# Nanobody candidates against 6-carboxy-5,6,7,8-tetrahydropterin synthase

Target, 6-carboxy-5,6,7,8-tetrahydropterin synthase: MFTLGVRDHVMIAHSFRGEIFGPAQRLHGATYVVDVEFKRRALDDDGLVVDIGLAHQALKAALEPLAYRNLDDLPEFAGRNTTTEFLARHIHGRMAAAIDAGDLGASASGIDAIRIVLHESHVAWAAFEGPVGDAARAG

Starting nanobody, the first incumbent: QVQLQESGGGLVQAGGSLRLSCAASGNTFDLISLGWYRQAPGKEREFVAAIDEGGRTIYADSVKGRFTISRDNAKNTVYLQMNSLKPEDTAVYYCASPFFDYWGQGTQVTVSS

The predicted pose of the binder on its target:
Amino acid sequence: MFTLGVRDHVMIAHSFRGEIFGPAQRLHGATYVVDVEFKRRALDDDGLVVDIGLAHQALKAALEPLAYRNLDDLPEFAGRNTTTEFLARHIHGRMAAAIDAGDLGASASGIDAIRIVLHESHVAWAAFEGPVGDAARAG
Amino acid sequence: QVQLQESGGGLVQAGGSLRLSCAASGNTFDLISLGWYRQAPGKEREFVAAIDEGGRTIYADSVKGRFTISRDNAKNTVYLQMNSLKPEDTAVYYCASPFFDYWGQGTQVTVSS
């Protein structure tokens, strides 16, 4: 599949429940570098996967509700560990909704999948990849 | 590379105030955000506060309303104003940008009862 990627970052604080998390059980700050990869089997009529400007705007919008927040205080995450893996899937959901809302342009309905990569440091990351649009509804 | 240098630590009575400074030098474009962390003897390091390049801030609940983080972009310096200090605030305070694993050497803050 053809791939177009955009990158942004988000600063948050959070804590995790469970002894396996050791020091992360206490409130700690994290800055994630976030990669979004849009995947498409066929280019659109302009030869694009997606408009890069609209992709950046959609990613910024998807991250804004998380930015500079203690995620432990967000009701939508109550009782959940907001691990790097969990956040990758959460951001995937926001980006998929942006496609459905038309925020990435009309041809973006032809995108087949999105991969979200959250870099928790320059040497470690977690990712979630899943179908979007008609592919997600068929599954 | 980035170097982070903390200063302003010391001994203070409970209820007192201190202002910590963190000067950043070197390749500072790598600094997405800067934060303060602290480590008391025999405990794990914990988050205190962070600030981004645009001045937006996050605080740990234990310090909200007492501590204020700020930055001077012209000087590449971040400050932590600590008011209403308590003995449980006693720790080594580190300035950090953890994404790239940049940490200062720490500055000791001791709050006597």

Every structure and every binding outcome on this page was computed by a model; none was measured in the lab. Residues are numbered sequentially along each chain, not by an antibody scheme.

## R56E

The first candidate carried one mutation, R56E in CDR2, and its predicted affinity was higher than the starting design's. It became the incumbent.

In the starting design, binder R56 formed a salt bridge with target E64 and lay against target Y68. E56 kept the Y68 contact but lost the salt bridge, as expected when a positive side chain becomes a negative one. Losing an attraction does not explain a gain. Nearby, however, binder D52 now also reached target M11, and binder E53 formed a hydrogen bond to target H9. These new CDR2 contacts may have outweighed the lost one.

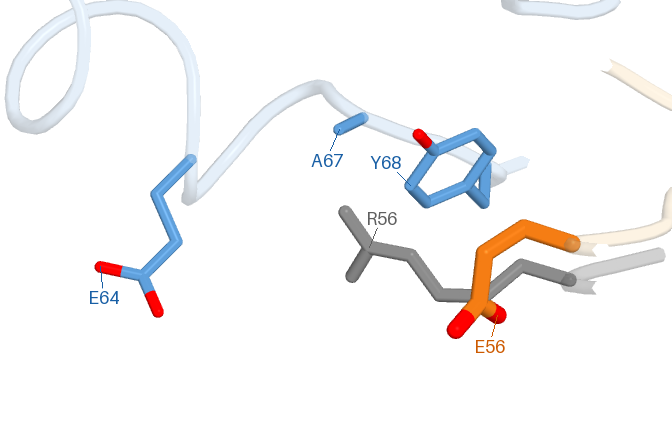
R56E on the binder, with target residues E64, A67 and Y68; the old side chain is gray, the new one orange and the target's residues blue. Only one of the repeated predictions is pictured each time, with dashes for its possible hydrogen bonds; the text goes by what most predictions agree on, which may be fewer bonds.

## E56G

The next candidate changed the same position again, with E56G. Predicted binding was stronger once more, and G56 was carried forward.

E56 had rested against target Y68. Glycine has no side chain, so G56 made only slight contact with Y68 and M11. Two changes in a row had now reduced what position 56 did at the interface, and both were computed to be favorable. A plausible reading is that this spot beside Y68 suits a small residue better than a long, charged one.

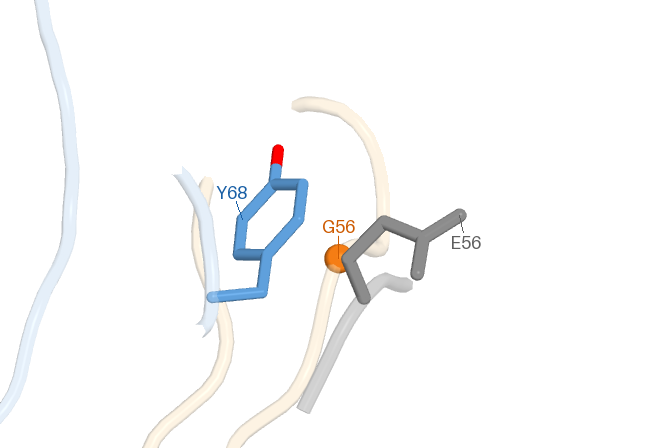
E56G on the binder, beside target residue Y68.

## D52P and F100W

This candidate paired D52P in CDR2 with F100W in CDR3. Predicted affinity fell sharply, and the incumbent stayed as it was.

In the incumbent, binder D52 lay against target M11 and Y68 and formed a hydrogen bond to Y68, while binder F100 sat against target H122. The model could not place the double mutant reliably, so its new contacts cannot be read. Proline cannot replace the hydrogen bond of the aspartate side chain, which may have contributed, but the two mutations were not tested apart.

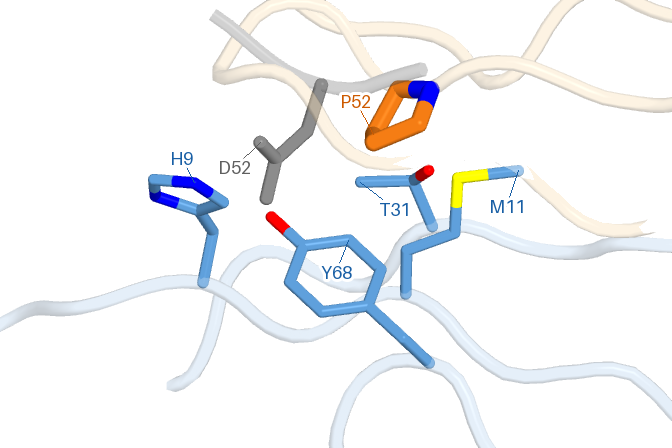
D52P on the binder, with target residues H9, M11, T31 and Y68.

## E53V

A single CDR2 mutation, E53V, left predicted affinity about level with the incumbent's. It was not carried forward.

E53 had sat against target H9, and V53 only grazed it. At the same time, neighboring binder D52 gained a hydrogen bond to H9. That new polar contact may have made up for the weaker one at position 53.

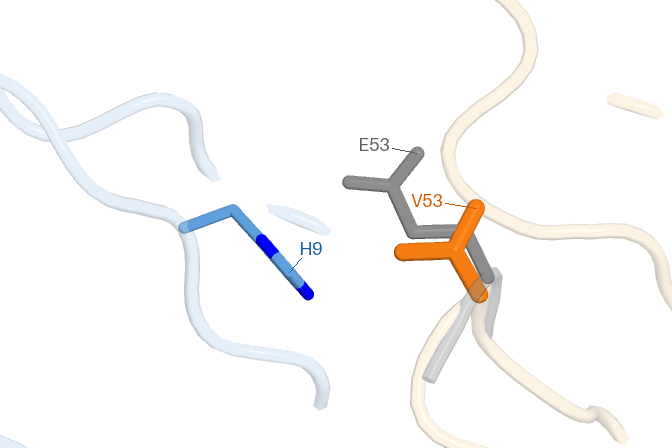
E53V on the binder, beside target residue H9.

## D52F and F99N

Here D52F in CDR2 was combined with F99N in CDR3. The pair was computed to be strongly unfavorable, and the incumbent was kept.

F99 was the most connected residue of CDR3. It lay against target V33, H119, E120, S121 and H122, and its backbone paired with that of H122. D52 held its contacts with target M11 and Y68. The candidate had no dependable predicted placement, so the loss cannot be divided between the two. Asparagine is smaller and more polar than phenylalanine and would be expected to fill that broad contact poorly, while D52F removed a charged, hydrogen-bonding side chain.

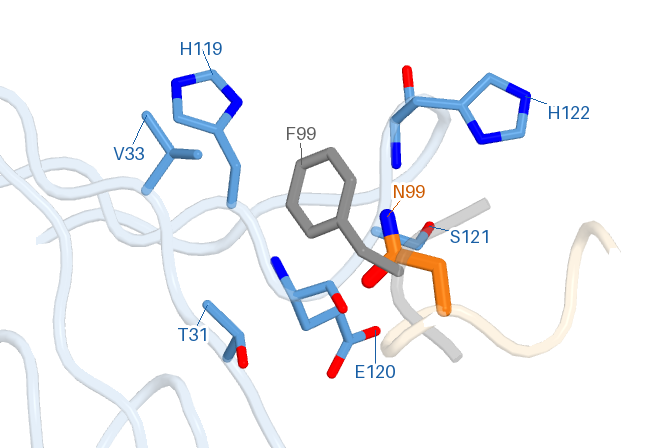
F99N, laid onto the earlier design's pose, with target residues T31, V33, H119, E120, S121 and H122.

## F100Q

With F100Q alone in CDR3, predicted binding was essentially unchanged, and F100 stayed in the incumbent.

F100 lay against target H122, and so did Q100. Because the contact survived the loss of the aromatic ring, an aromatic side chain does not seem to be required at this position.

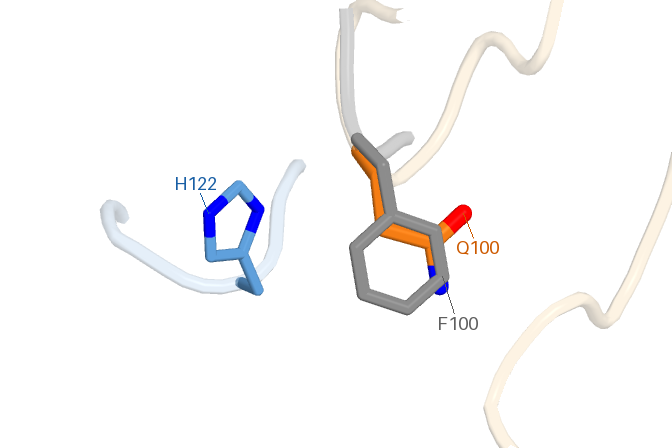
F100Q on the binder, beside target residue H122.

## I51L, G56D and T57Y

Three neighboring CDR2 mutations came together in this candidate: I51L, G56D and T57Y. Predicted affinity was far lower, and none of them was kept.

In the incumbent, all three positions made only light contact: I51 with target M11, and G56 and T57 with both M11 and Y68. The model gave no trustworthy arrangement for the triple mutant, so the contacts do not show which change did the damage. G56D and T57Y both added bulk where the binder had only skimmed the target, and crowding is one possible reason.

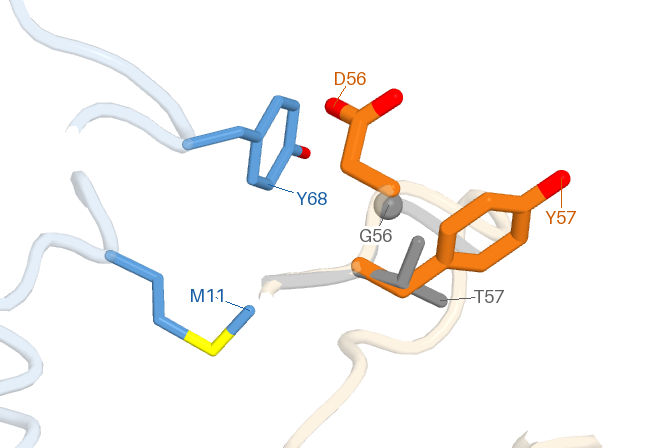
G56D and T57Y, laid onto the earlier design's pose, with target residues M11 and Y68.

## G54D

One CDR2 mutation, G54D, raised predicted affinity, and D54 joined the incumbent.

G54 had no lasting contact with the target. D54 came within light reach of target H9 and Y68. An acidic side chain can interact favorably with a histidine, which may account for the gain, although the contact itself was slight.

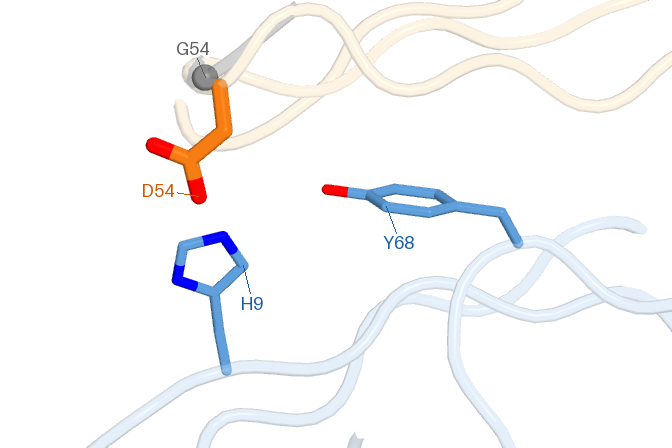
G54D on the binder, with target residues H9 and Y68.

## G56F

Position 56 was changed again, this time with G56F alone. Predicted binding was much weaker, and G56 remained.

F56 lay squarely against target Y68, where G56 had only touched it. Two aromatic rings in contact might look like an improvement, so the contacts by themselves do not explain the drop. Together with the earlier results here, it suggests that a large side chain costs more at this position than its contact with Y68 returns.

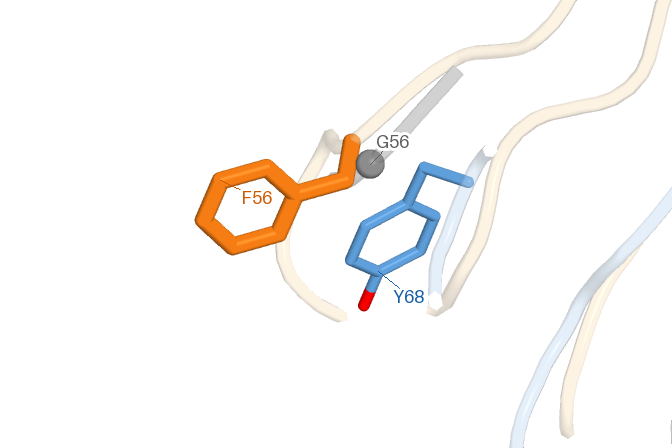
G56F on the binder, beside target residue Y68.

## D30G and E53V

This candidate joined D30G in CDR1 to E53V, a mutation already seen alone in an earlier incumbent. The pair was predicted to improve affinity, and both mutations were carried forward.

Position 30 had no lasting contact with the target before or after. At position 53, the contact with target H9 thinned as it had before, and binder D52 again gained a hydrogen bond to H9. E53V alone had made no real difference, but that was before D54 was present. The gain therefore cannot be assigned to D30G, to E53V or to their combination, and the contacts offer no direct reason for D30G to help.

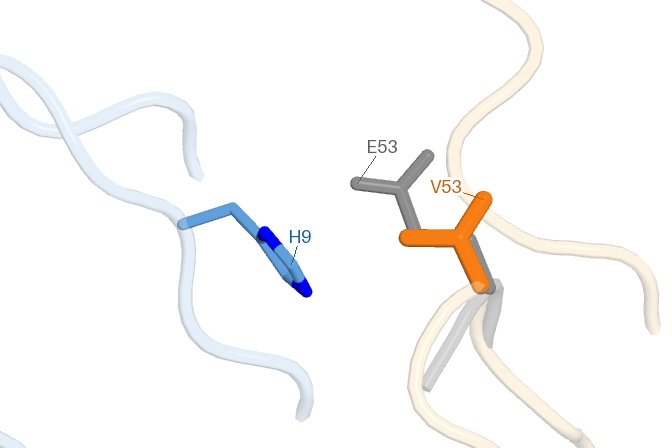
E53V on the binder, beside target residue H9.

## L31I, P98E and F100G

Three mutations were made at once: L31I in CDR1, with P98E and F100G in CDR3. Predicted affinity rose, and all three entered the incumbent.

Position 31 touched nothing lasting in either version. P98 had made no steady contact, whereas E98 lay against target G29 and A30 and paired backbone to backbone with T31. F100 gave up its side-chain contact with target H122, and G100 instead paired through its backbone with E120. In CDR1, binder F29 now reached target V33, and S33 reached M11 and T31. There were losses too: I32 left T31, D52 lost its hydrogen bond to H9, and F99 lost its backbone pairing with H122. The new backbone pairing along CDR3 may have helped, but no single mutation can be credited.

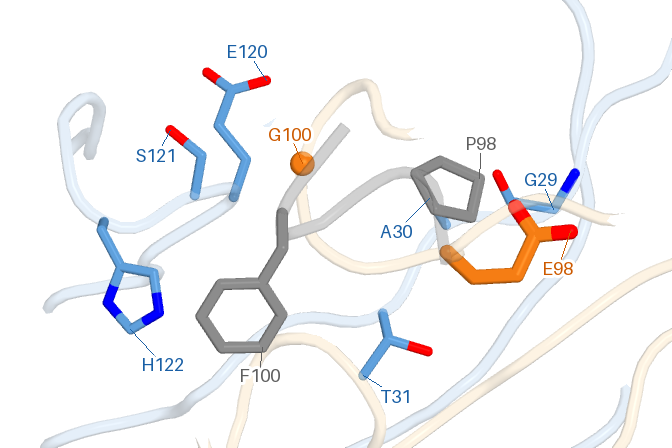
P98E and F100G on the binder, with target residues G29, A30, T31, E120, S121 and H122.

## N27T, D52I and G100S

This candidate combined N27T in CDR1, D52I in CDR2 and G100S in CDR3. It was predicted to bind far more weakly, so the incumbent did not change.

N27 had no steady contact to lose. D52 still lay against target M11 and Y68, with its hydrogen bond to Y68, and G100 had its backbone pairing with E120. The predicted complex was too uncertain to show what replaced them. Isoleucine cannot form the side-chain hydrogen bond that aspartate made, which is a likely part of the problem, though not one isolated here.

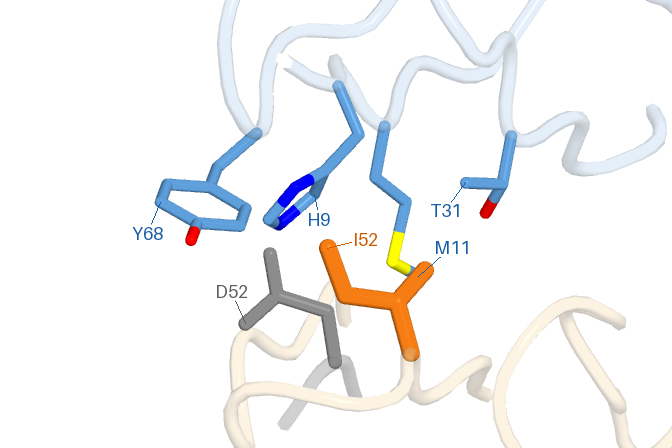
D52I on the binder, with target residues H9, M11, T31 and Y68.

## I58L

I58L, a single CDR2 mutation, was computed to be neutral. I58 was retained.

I58 lay against target M11, I12, A13 and Y68. L58 kept all four contacts and added R69. The two side chains are similar in size and both greasy, which fits the lack of any real difference.

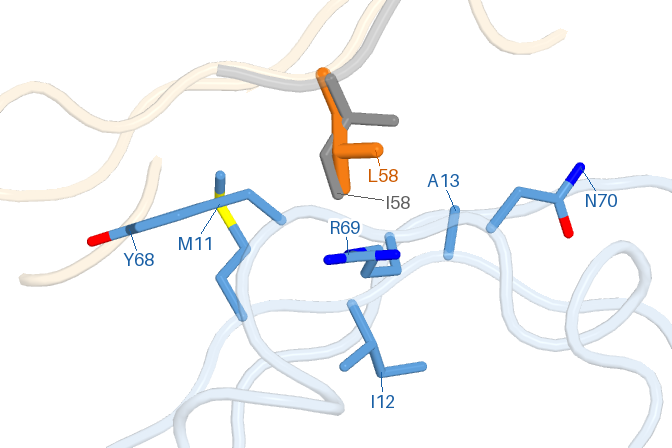
I58L on the binder, with target residues M11, I12, A13, Y68, R69 and N70.

## I32W

In CDR1, I32W was tested alone and proved strongly unfavorable by prediction. The incumbent kept I32.

I32 rested against target H9. W32 kept that contact and added T31 and V33, while binder F99 picked up target A30 and Y32. In exchange, binder F29 lost V33, and S33 lost both M11 and T31. The much larger tryptophan may have displaced its CDR1 neighbors, so that the added contacts came at their expense.

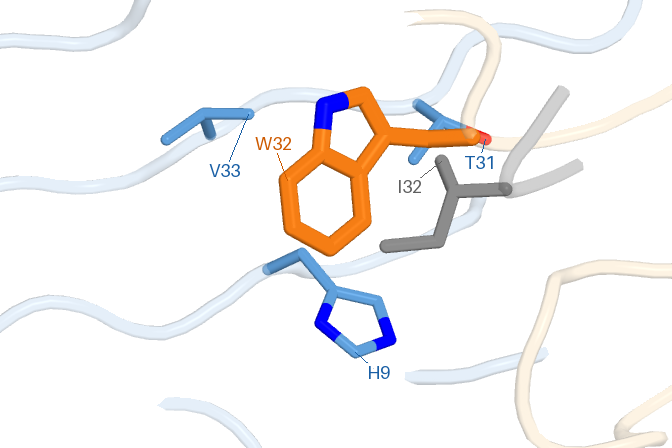
I32W on the binder, with target residues H9, T31 and V33.

## D52L, T57L and E98Y

This candidate carried D52L and T57L in CDR2 and E98Y in CDR3. Predicted affinity dropped steeply, and the incumbent stood.

The mutations put at risk D52's contacts with target M11 and Y68, T57's light touch on the same two residues, and E98's place beside G29 and A30 with its backbone pairing to T31. No reliable pose emerged, so their shares cannot be separated. Leucine at position 52 lacks the charge and hydrogen-bonding ability of aspartate, a plausible contributor.

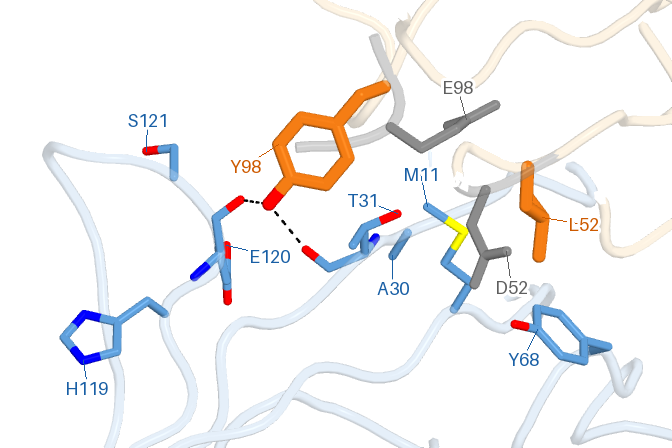
D52L and E98Y on the binder, with target residues M11, A30, T31, Y68, H119, E120 and S121.

## The best design

The best design was the incumbent formed by L31I, P98E and F100G. Relative to the start it carried D30G, L31I, E53V, G54D, R56G, P98E and F100G, and its predicted affinity was far higher.

Final nanobody: QVQLQESGGGLVQAGGSLRLSCAASGNTFGIISLGWYRQAPGKEREFVAAIDVDGGTIYADSVKGRFTISRDNAKNTVYLQMNSLKPEDTAVYYCASEFGDYWGQGTQVTVSS

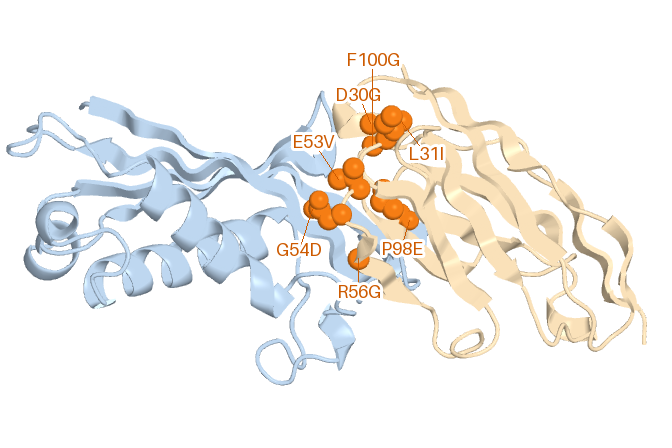
The whole final complex, with the target in pale blue, the binder in pale orange and the side chains that differ from the start as orange spheres.

## What this target wants from a binder

The predictions favor a binder that lies along the target's strand residues H9 to A13 and G29 to V33 and also reaches Y68 and the stretch from H119 to H122.

In CDR2, the predictions favor keeping aspartate at position 52, against M11 and Y68. Proline, phenylalanine, isoleucine and leucine all came with sharp predicted losses, though always alongside other mutations. Position 58 wants a greasy, medium-sized side chain, and isoleucine and leucine served equally well. Aspartate at 54 is favored near H9, where the final model shows a hydrogen bond. Position 56 is best left as glycine: phenylalanine there was strongly unfavorable by itself.

In CDR3, F99 fills the broadest contact, and keeping a large aromatic there looks prudent, although its only replacement was tested together with a change at D52. Position 100 does not need an aromatic. Glutamate at 98 and glycine at 100 belong to a favorable set whose separate effects are unknown.

In CDR1, I32 suits the space beside H9, and tryptophan is to be avoided. The framework also contributes to the final model: Y37 and F47 lie against H28, and E44 forms a salt bridge with R26.

The broader lesson is that more contact did not always mean better predicted binding. Both G56F and I32W gained contact at the mutated position and were still predicted to bind much more weakly.